Scientist: A tryptophan, the bulkiest of side chains, marks this site on our target, the FAD assembly factor SdhE from Rhodobacterales.

The target sequence is: MTDVEINTLKRLRLRSWRRGMKEMDLILGSYADAHLADLDAGTIELYEEMLTENDQELYRWVSGQAAPPPRFAPLVSEITAHMSDGLNKSRSS

The 90-residue starting minibinder is: EEEEEEEEEEEREEAIRAVRALSDSQVRRVIRYFRRMAGRIGEHYSNFRDISKEELLKYISDPKNDGFRRLLIRFLIMFNHAIREELASQ

Structure prediction before any mutation:
């Protein structure tokens, strides 16, 4: 992984955790920690574009109150799947 | 304005419905996960340790408008959606 790619991931992780809306901090931050390094370059570009969206809109997409723009739909679906996986992993047995 | 109050009431009602659909064990898991996540953003709250489904319903049904209650309500809405999406994909 190049230094440019590493710096991009660090910047996006910071942006994910510092949204200003606590609900989005929780969800986007934890998603970025778990998955950001595994995304391909095209998906990284889409994720960065999605981070420019208004936090209230992001919340409506993740909570199912509104449909995301089609290009973001797979990412939103991955984020909601990450939330349900968190419940399963908290069953440590 | 009145739009914000109406939206908050609708969110509270949705969270109540979500909690009622959960089993007692699911409530405990969701709350444990919420507390862990909230702690990562500096929101630590020990009062929910071992909370029952009935106690959770009483807490979120309170019309008191404080930031922690709103955070929990919105978290429950997002988690209910995530659970429903996972079930629909099976």
């Amino acid at each position: 992984m190049t230094d440019v790619e590493i710096n991009t991931l660090k910047r996006l992780r910071l942006r994910s955790w510092r949204r200003g809306m606590k609900e989005m901090d929780l969800i986007l931050g934890s998603y970025a920690d778990a998955h950001l390094a595994d995304l391909d370059a095209g998906t990284i570009e889409l994720y960065e574009e999605m981070l420019t969206e208004n936090d209230q809109e992001l919340y409506r997409w993740v909570s199912g109150q509104a449909a995301p723009p089609p290009r973001f739909a797979p990412l939103v679906s991955e984020i909601t799947a990450h939330m349900s996986d968190g419940l399963n992993k908290s069953r440590s047995s | 304005e009145e739009e914000e109050e109406e939206e908050e009431e609708e969110e509270r009602e949705e969270a109540i419905r979500a909690v009622r659909a959960l089993s007692d064990s699911q409530v405990r898991r969701v709350i444990r996960y919420f507390r862990r996540m909230a702690g990562r953003i500096g929101e630590h709250y020990s009062n929910f340790r071992d909370i029952s489904k009935e106690e959770l319903l009483k807490y979120i049904s309170d019309p008191k408008n404080d930031g922690f209650r709103r955070l929990l309500i919105r978290f429950l809405i997002m988690f209910n959606h995530a659970i429903r999406e996972e079930l629909a994909s099976q």

Colleague: That is the target's W17, which meets the binder's helix 2, while helix 4 runs past the target's E23, Y59 and M83. The structures and binding effects here all come from prediction, not measurement. Each mutant of the binder is compared with the parent, the best design so far.

Scientist: Does E86S, in helix 4, damage binding?

Colleague: It doesn't; predicted binding is stable. The glutamate hydrogen-bonds to the target's S84, whereas the shorter serine only grazes it, and the binder's I41 gains contact with the target's D25. That hydrogen bond seems dispensable. The parent stays.

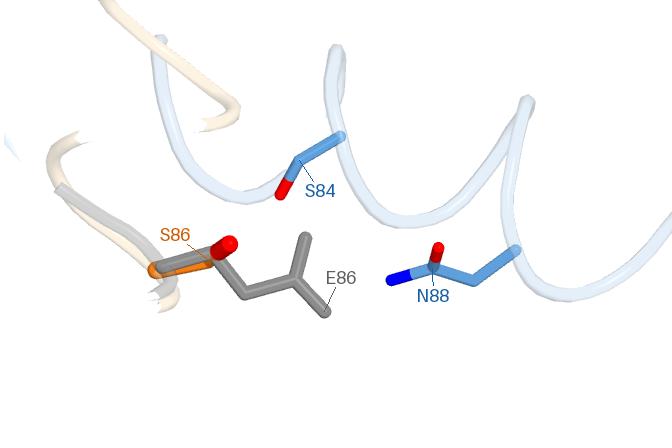
E86S near the target's S84 and N88, with the old side chain gray, the new one orange and target residues blue. The close-ups each come from a single predicted structure, whose polar contacts are dashed; a bond that most other predictions lack is treated as absent in the text.

Scientist: With M78Y, also in helix 4, would the binder hold on more firmly?

Colleague: No, far less firmly in the prediction, so we drop it. Methionine nestles among the target's E23, I27, Y59, V62, S63 and M83, while the mutant has no reliable placement. A rigid ring with a hydroxyl probably fits this largely nonpolar pocket poorly.

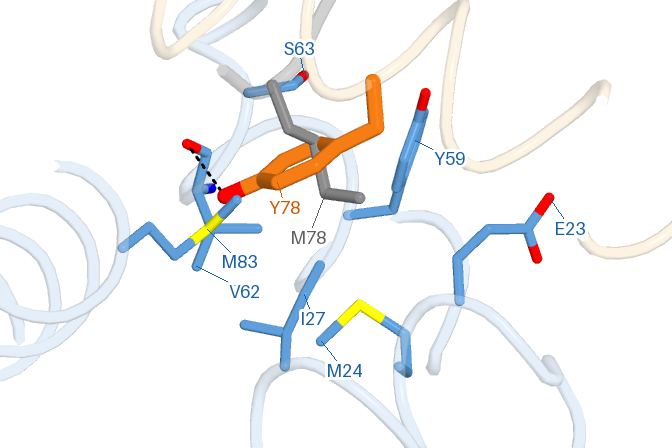
M78Y among target residues including I27, Y59, V62 and M83.

Scientist: Suppose I claim that H81M and the parent bind about equally.

Colleague: False; the mutant is predicted to bind far worse and is discarded. This helix 4 histidine rests against the target's S63 and G64, and with methionine no convincing complex emerges. A flat, polar ring may suit that backbone-rich edge better than a flexible, oily chain.

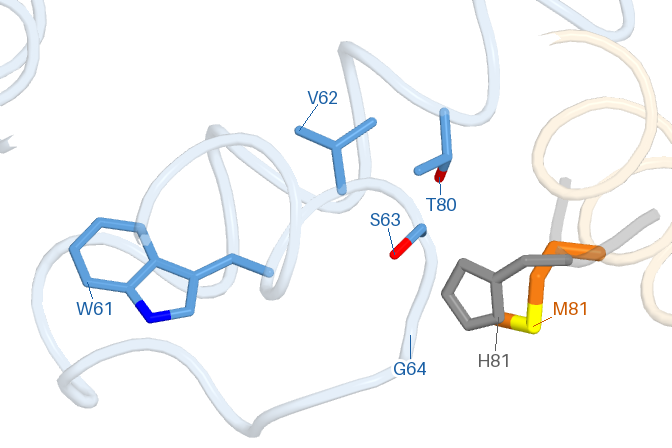
H81M beside the target's V62, S63 and G64.

Scientist: True or false: E43R, in a loop, changes binding very little.

Colleague: True, as modelled. A salt bridge to the target's K22 gives way to two positive charges close together. That sounds costly, but flexible side chains with access to water may soften the repulsion. We keep the glutamate.

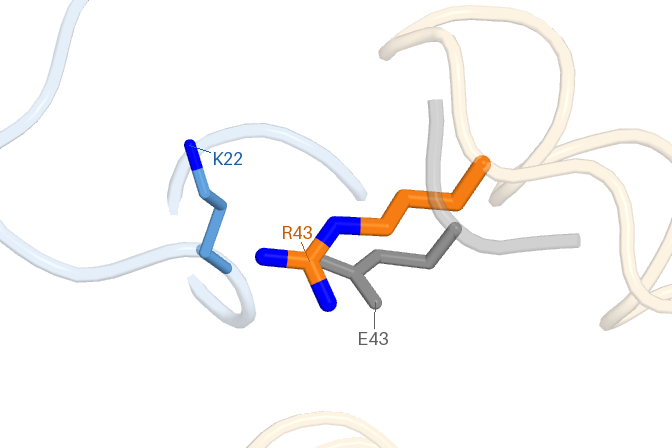
E43R next to the target's K22.

Scientist: Does R29L, in helix 2, hurt?

Colleague: No, computed binding holds steady. Arginine skims the target's L87, S90 and R91, and leucine settles against L87. The nonpolar pairing is sensible but apparently adds little, so the parent stands.

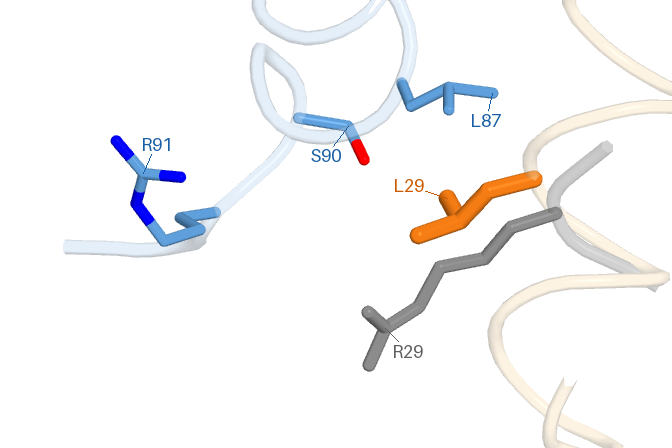
R29L near the target's L87, S90 and R91.

Scientist: Would F68D, in helix 4, give a firmer hold?

Colleague: Yes, a firmer one is predicted, and this becomes the parent. Neither residue makes lasting contact with the target, so the contacts don't explain it. Aspartate might suit the binder's own fold there, but that is a guess.

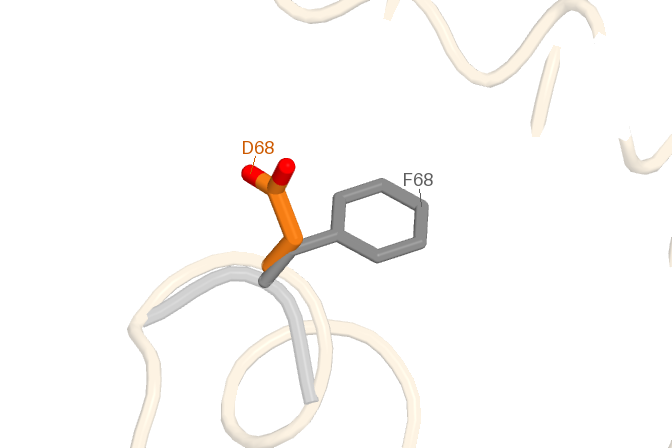
F68D, with no target residue close enough to be drawn.

Scientist: My claim is that H81N binds about as well as this parent.

Colleague: False; predicted binding is far worse, and histidine stays. The ring lies against the target's S63 and G64, but the asparagine mutant finds no dependable binding position. With methionine also faring badly, I infer that neither bulk nor polarity alone replaces histidine's shape.

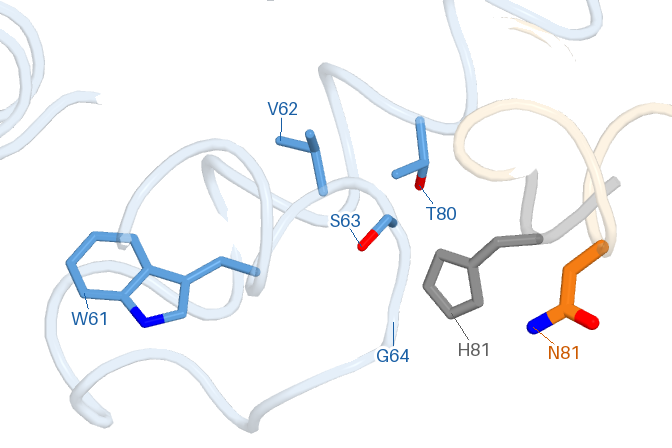
H81N beside the target's V62, S63 and G64.

Scientist: True or false: R74Y, in helix 4, makes little difference.

Colleague: False; modelled binding deteriorates sharply, so it is rejected. Arginine forms a salt bridge with the target's E23 and leans on its Y59. The mutant's placement is uncertain, plausibly because tyrosine brings a stiff ring and no charge to pair with E23.

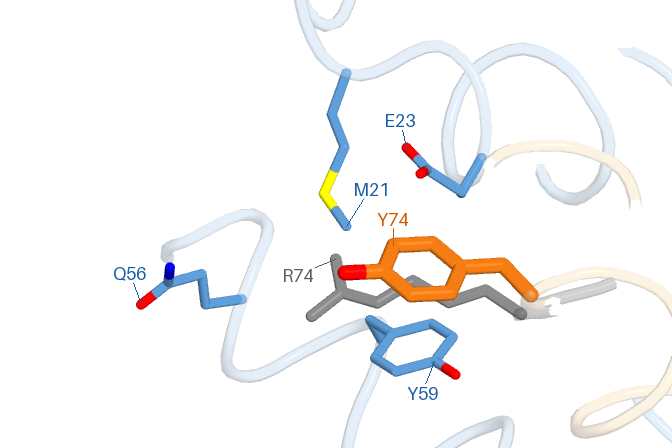
R74Y near the target's E23, Q56 and Y59.

Scientist: Do Y33F and R36E in helix 2, combined with H81N, damage binding?

Colleague: They do; predicted binding suffers greatly, and none is kept. Position 33 still touches the target's G86, and position 36 has no stable contact either way. Position 81 loses the target's S63 and G64, while other contacts shift along both helices. H81N alone could account for the loss, so we learn little about its companions.

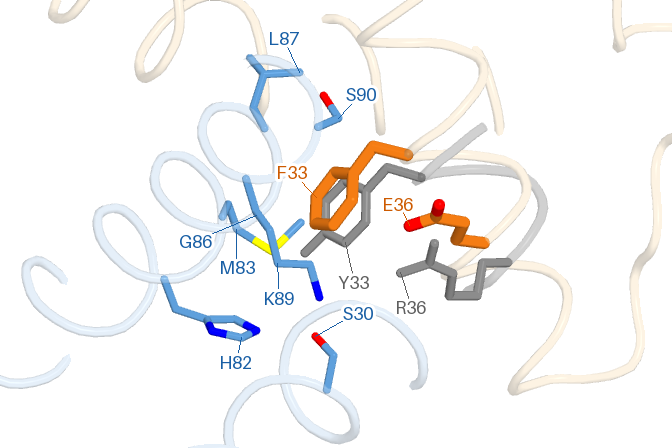
Y33F and R36E near target residues including S30, M83, G86 and L87.

Scientist: Would E7Y, in helix 1, tighten the hold?

Colleague: No, it is expected to be about as firm as before, so the parent stays. Neither side chain engages the target consistently. The binder's E11 gains a hydrogen bond to the target's Y59, while the binder's F34 and M78 lose the target's L26 and M24, respectively.

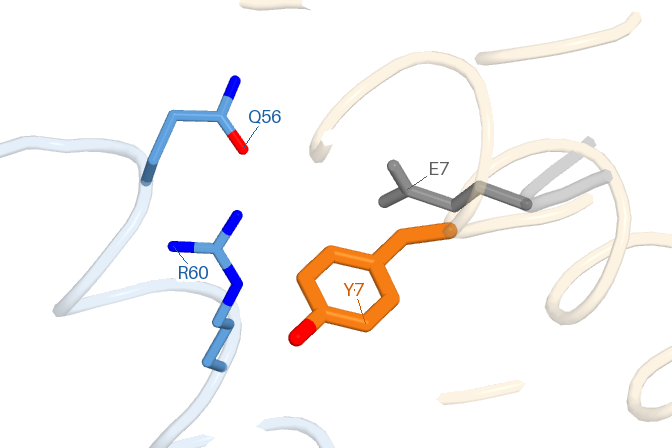
E7Y with the target's Q56 and R60.

Scientist: Say I claim that A38L, in helix 2, matches the parent.

Colleague: False; it is computed to bind far worse and is set aside. Alanine only brushes the target's L26, and with leucine the complex cannot be modelled with confidence. What looks like spare room may be too tight for a branched side chain.

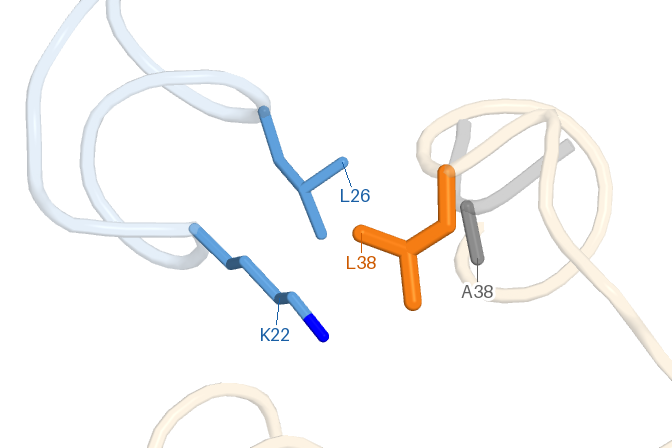
A38L laid onto the parent's pose, with the target's K22 and L26.

Scientist: True or false: A82P, in helix 4, hardly affects binding.

Colleague: False; predicted binding deteriorates, and alanine stays. Proline gives up alanine's contact with the target's T80. The binder's M78 and H81 also shed contacts, although its R74 gains a backbone hydrogen bond to the target's Y59. Lacking an amide hydrogen, proline probably distorts this helix.

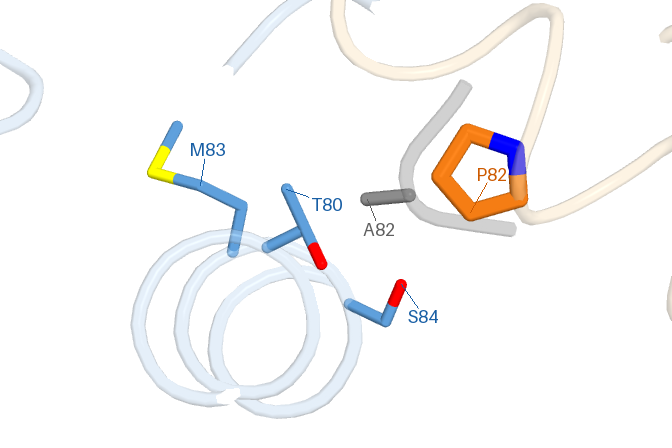
A82P near the target's T80, M83 and S84.

Scientist: Is M78E harmful?

Colleague: It is; binding suffers heavily in the prediction, so we discard it. Methionine fills the pocket lined by the target's I27, Y59, V62 and M83, while the mutant yields no trustworthy arrangement. Burying a negative charge there, near the target's E23, is likely to be costly.

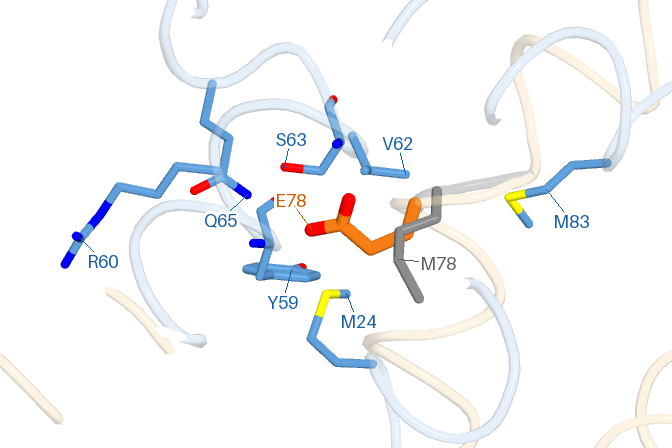
M78E laid onto the parent's pose, with target residues including Y59, V62, S63 and M83.

Scientist: With E7K, R74K and F75D together, would the binder hold more firmly?

Colleague: No, far less firmly as modelled, and the parent stays. The binder's E7 has no regular partner, its R74 pairs with the target's E23, and its F75, in helix 4, touches the target's M83. The mutant has no reliable placement. Aspartate may be unwelcome beside methionine, or lysine a poor stand-in for arginine, but we cannot separate the effects.

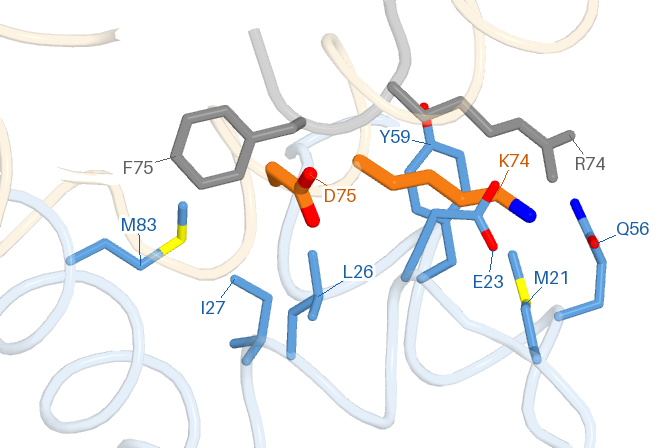
R74K and F75D laid onto the parent's pose, with target residues including E23, Y59 and M83.

Scientist: I claim that a mutant with Y33F, M37L and M78I binds about like the parent.

Colleague: False; it is predicted to bind far better and becomes the parent. In helix 2, F33 keeps the target's G86 and adds its M83, while L37 keeps the target's L26 and trades I27 for S30. The binder's I78 retains the target's I27, Y59, V62 and S63 but releases E23, M24 and M83, and the binder's A82 now reaches M83 as well.

Scientist: Why might that help?

Colleague: Leucine and isoleucine have less flexibility to lose on binding than methionine, and phenylalanine has no hydroxyl to bury. The nonpolar surfaces may fit more neatly, but no single mutation can take the credit.

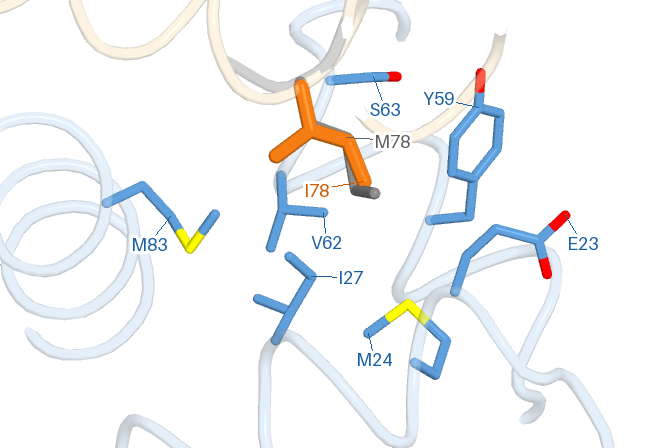
M78I among target residues including I27, Y59, V62 and S63.

Scientist: True or false: F79M, in helix 4, changes binding very little.

Colleague: False; computed binding improves, making this the parent. Phenylalanine touches the target's L87, whereas methionine reaches both its M83 and L87. The binder's V30 and I83 also gain contact with L87. Here a pliable side chain may let its neighbors close in.

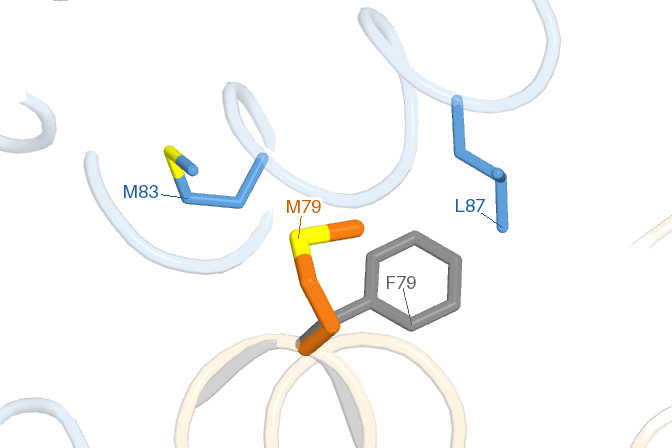
F79M against the target's M83 and L87.

Scientist: Does F34Y, in helix 2, damage binding?

Colleague: It does; predicted binding suffers, so phenylalanine stays. Both rings lie against the target's L26, so the contacts offer no explanation. The added hydroxyl may be awkward in nonpolar surroundings.

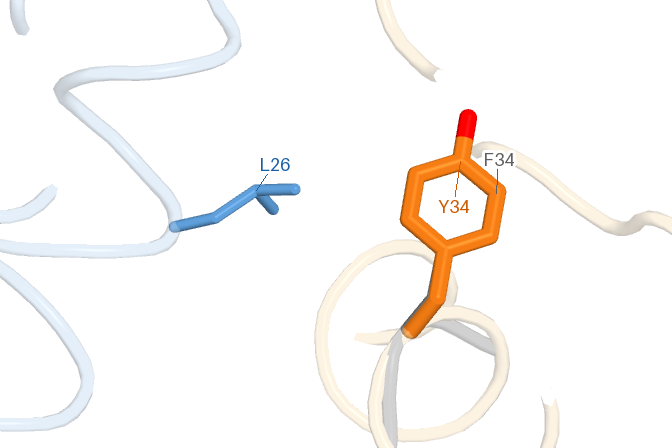
F34Y against the target's L26.

Scientist: Would A38M give a firmer hold?

Colleague: No, a weaker one is predicted, and alanine stays. Methionine makes fuller contact with the target's L26, but the binder's L37 and I41 lose the target's S30 and D25, respectively. As with leucine, I suspect crowding, which methionine's flexibility may partly relieve.

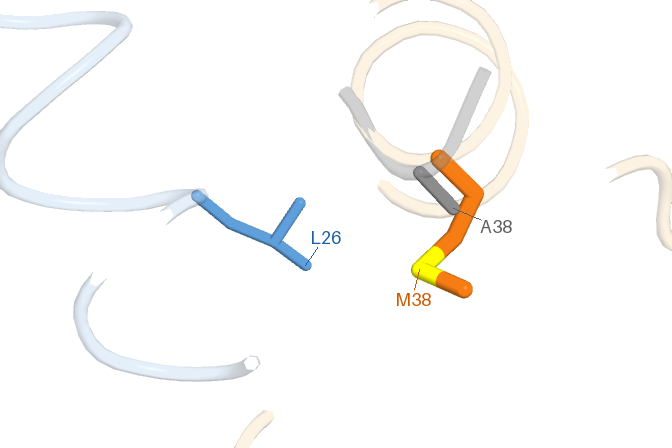
A38M beside the target's L26.

Scientist: Which design comes out best overall?

Colleague: The one carrying Y33F, M37L, F68D, M78I and F79M. It is predicted to bind far better than the starting design, with a confidently modelled interface.

Its sequence is: EEEEEEEEEEEREEAIRAVRALSDSQVRRVIRFFRRLAGRIGEHYSNFRDISKEELLKYISDPKNDGDRRLLIRFLIIMNHAIREELASQ

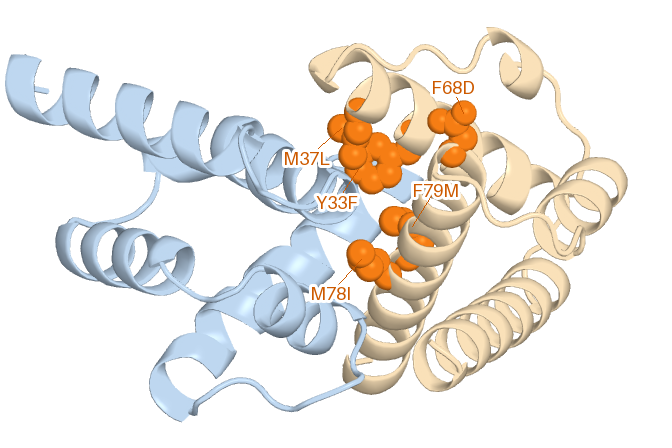
The whole final complex, with the target pale blue, the binder pale orange and side chains that differ from the start as orange spheres.

Scientist: So what does this target want from a binder?

Colleague: The predictions favor a close nonpolar fit from helices 2 and 4. The binder's F34, L37 and I41 cover the target's L26, and its I78 sits against the target's I27, Y59 and V62. The binder's F33, F75 and M79 meet the target's M83, with M79 also covering L87.

Among polar residues, they favor arginine at binder position 74, paired with the target's E23, and histidine at 81, against the target's S63 and G64. The binder's R40 lies on the target's W17 and pairs with its D33, though no mutant tests that. Away from the interface, aspartate is preferred to phenylalanine at 68, while binder positions 7, 29, 43 and 86 tolerate the single changes tried.

They also favor keeping alanine at binder positions 38 and 82, and avoiding bulk at 38, proline at 82, tyrosine at 34 or 74, and tyrosine or a negative charge at 78.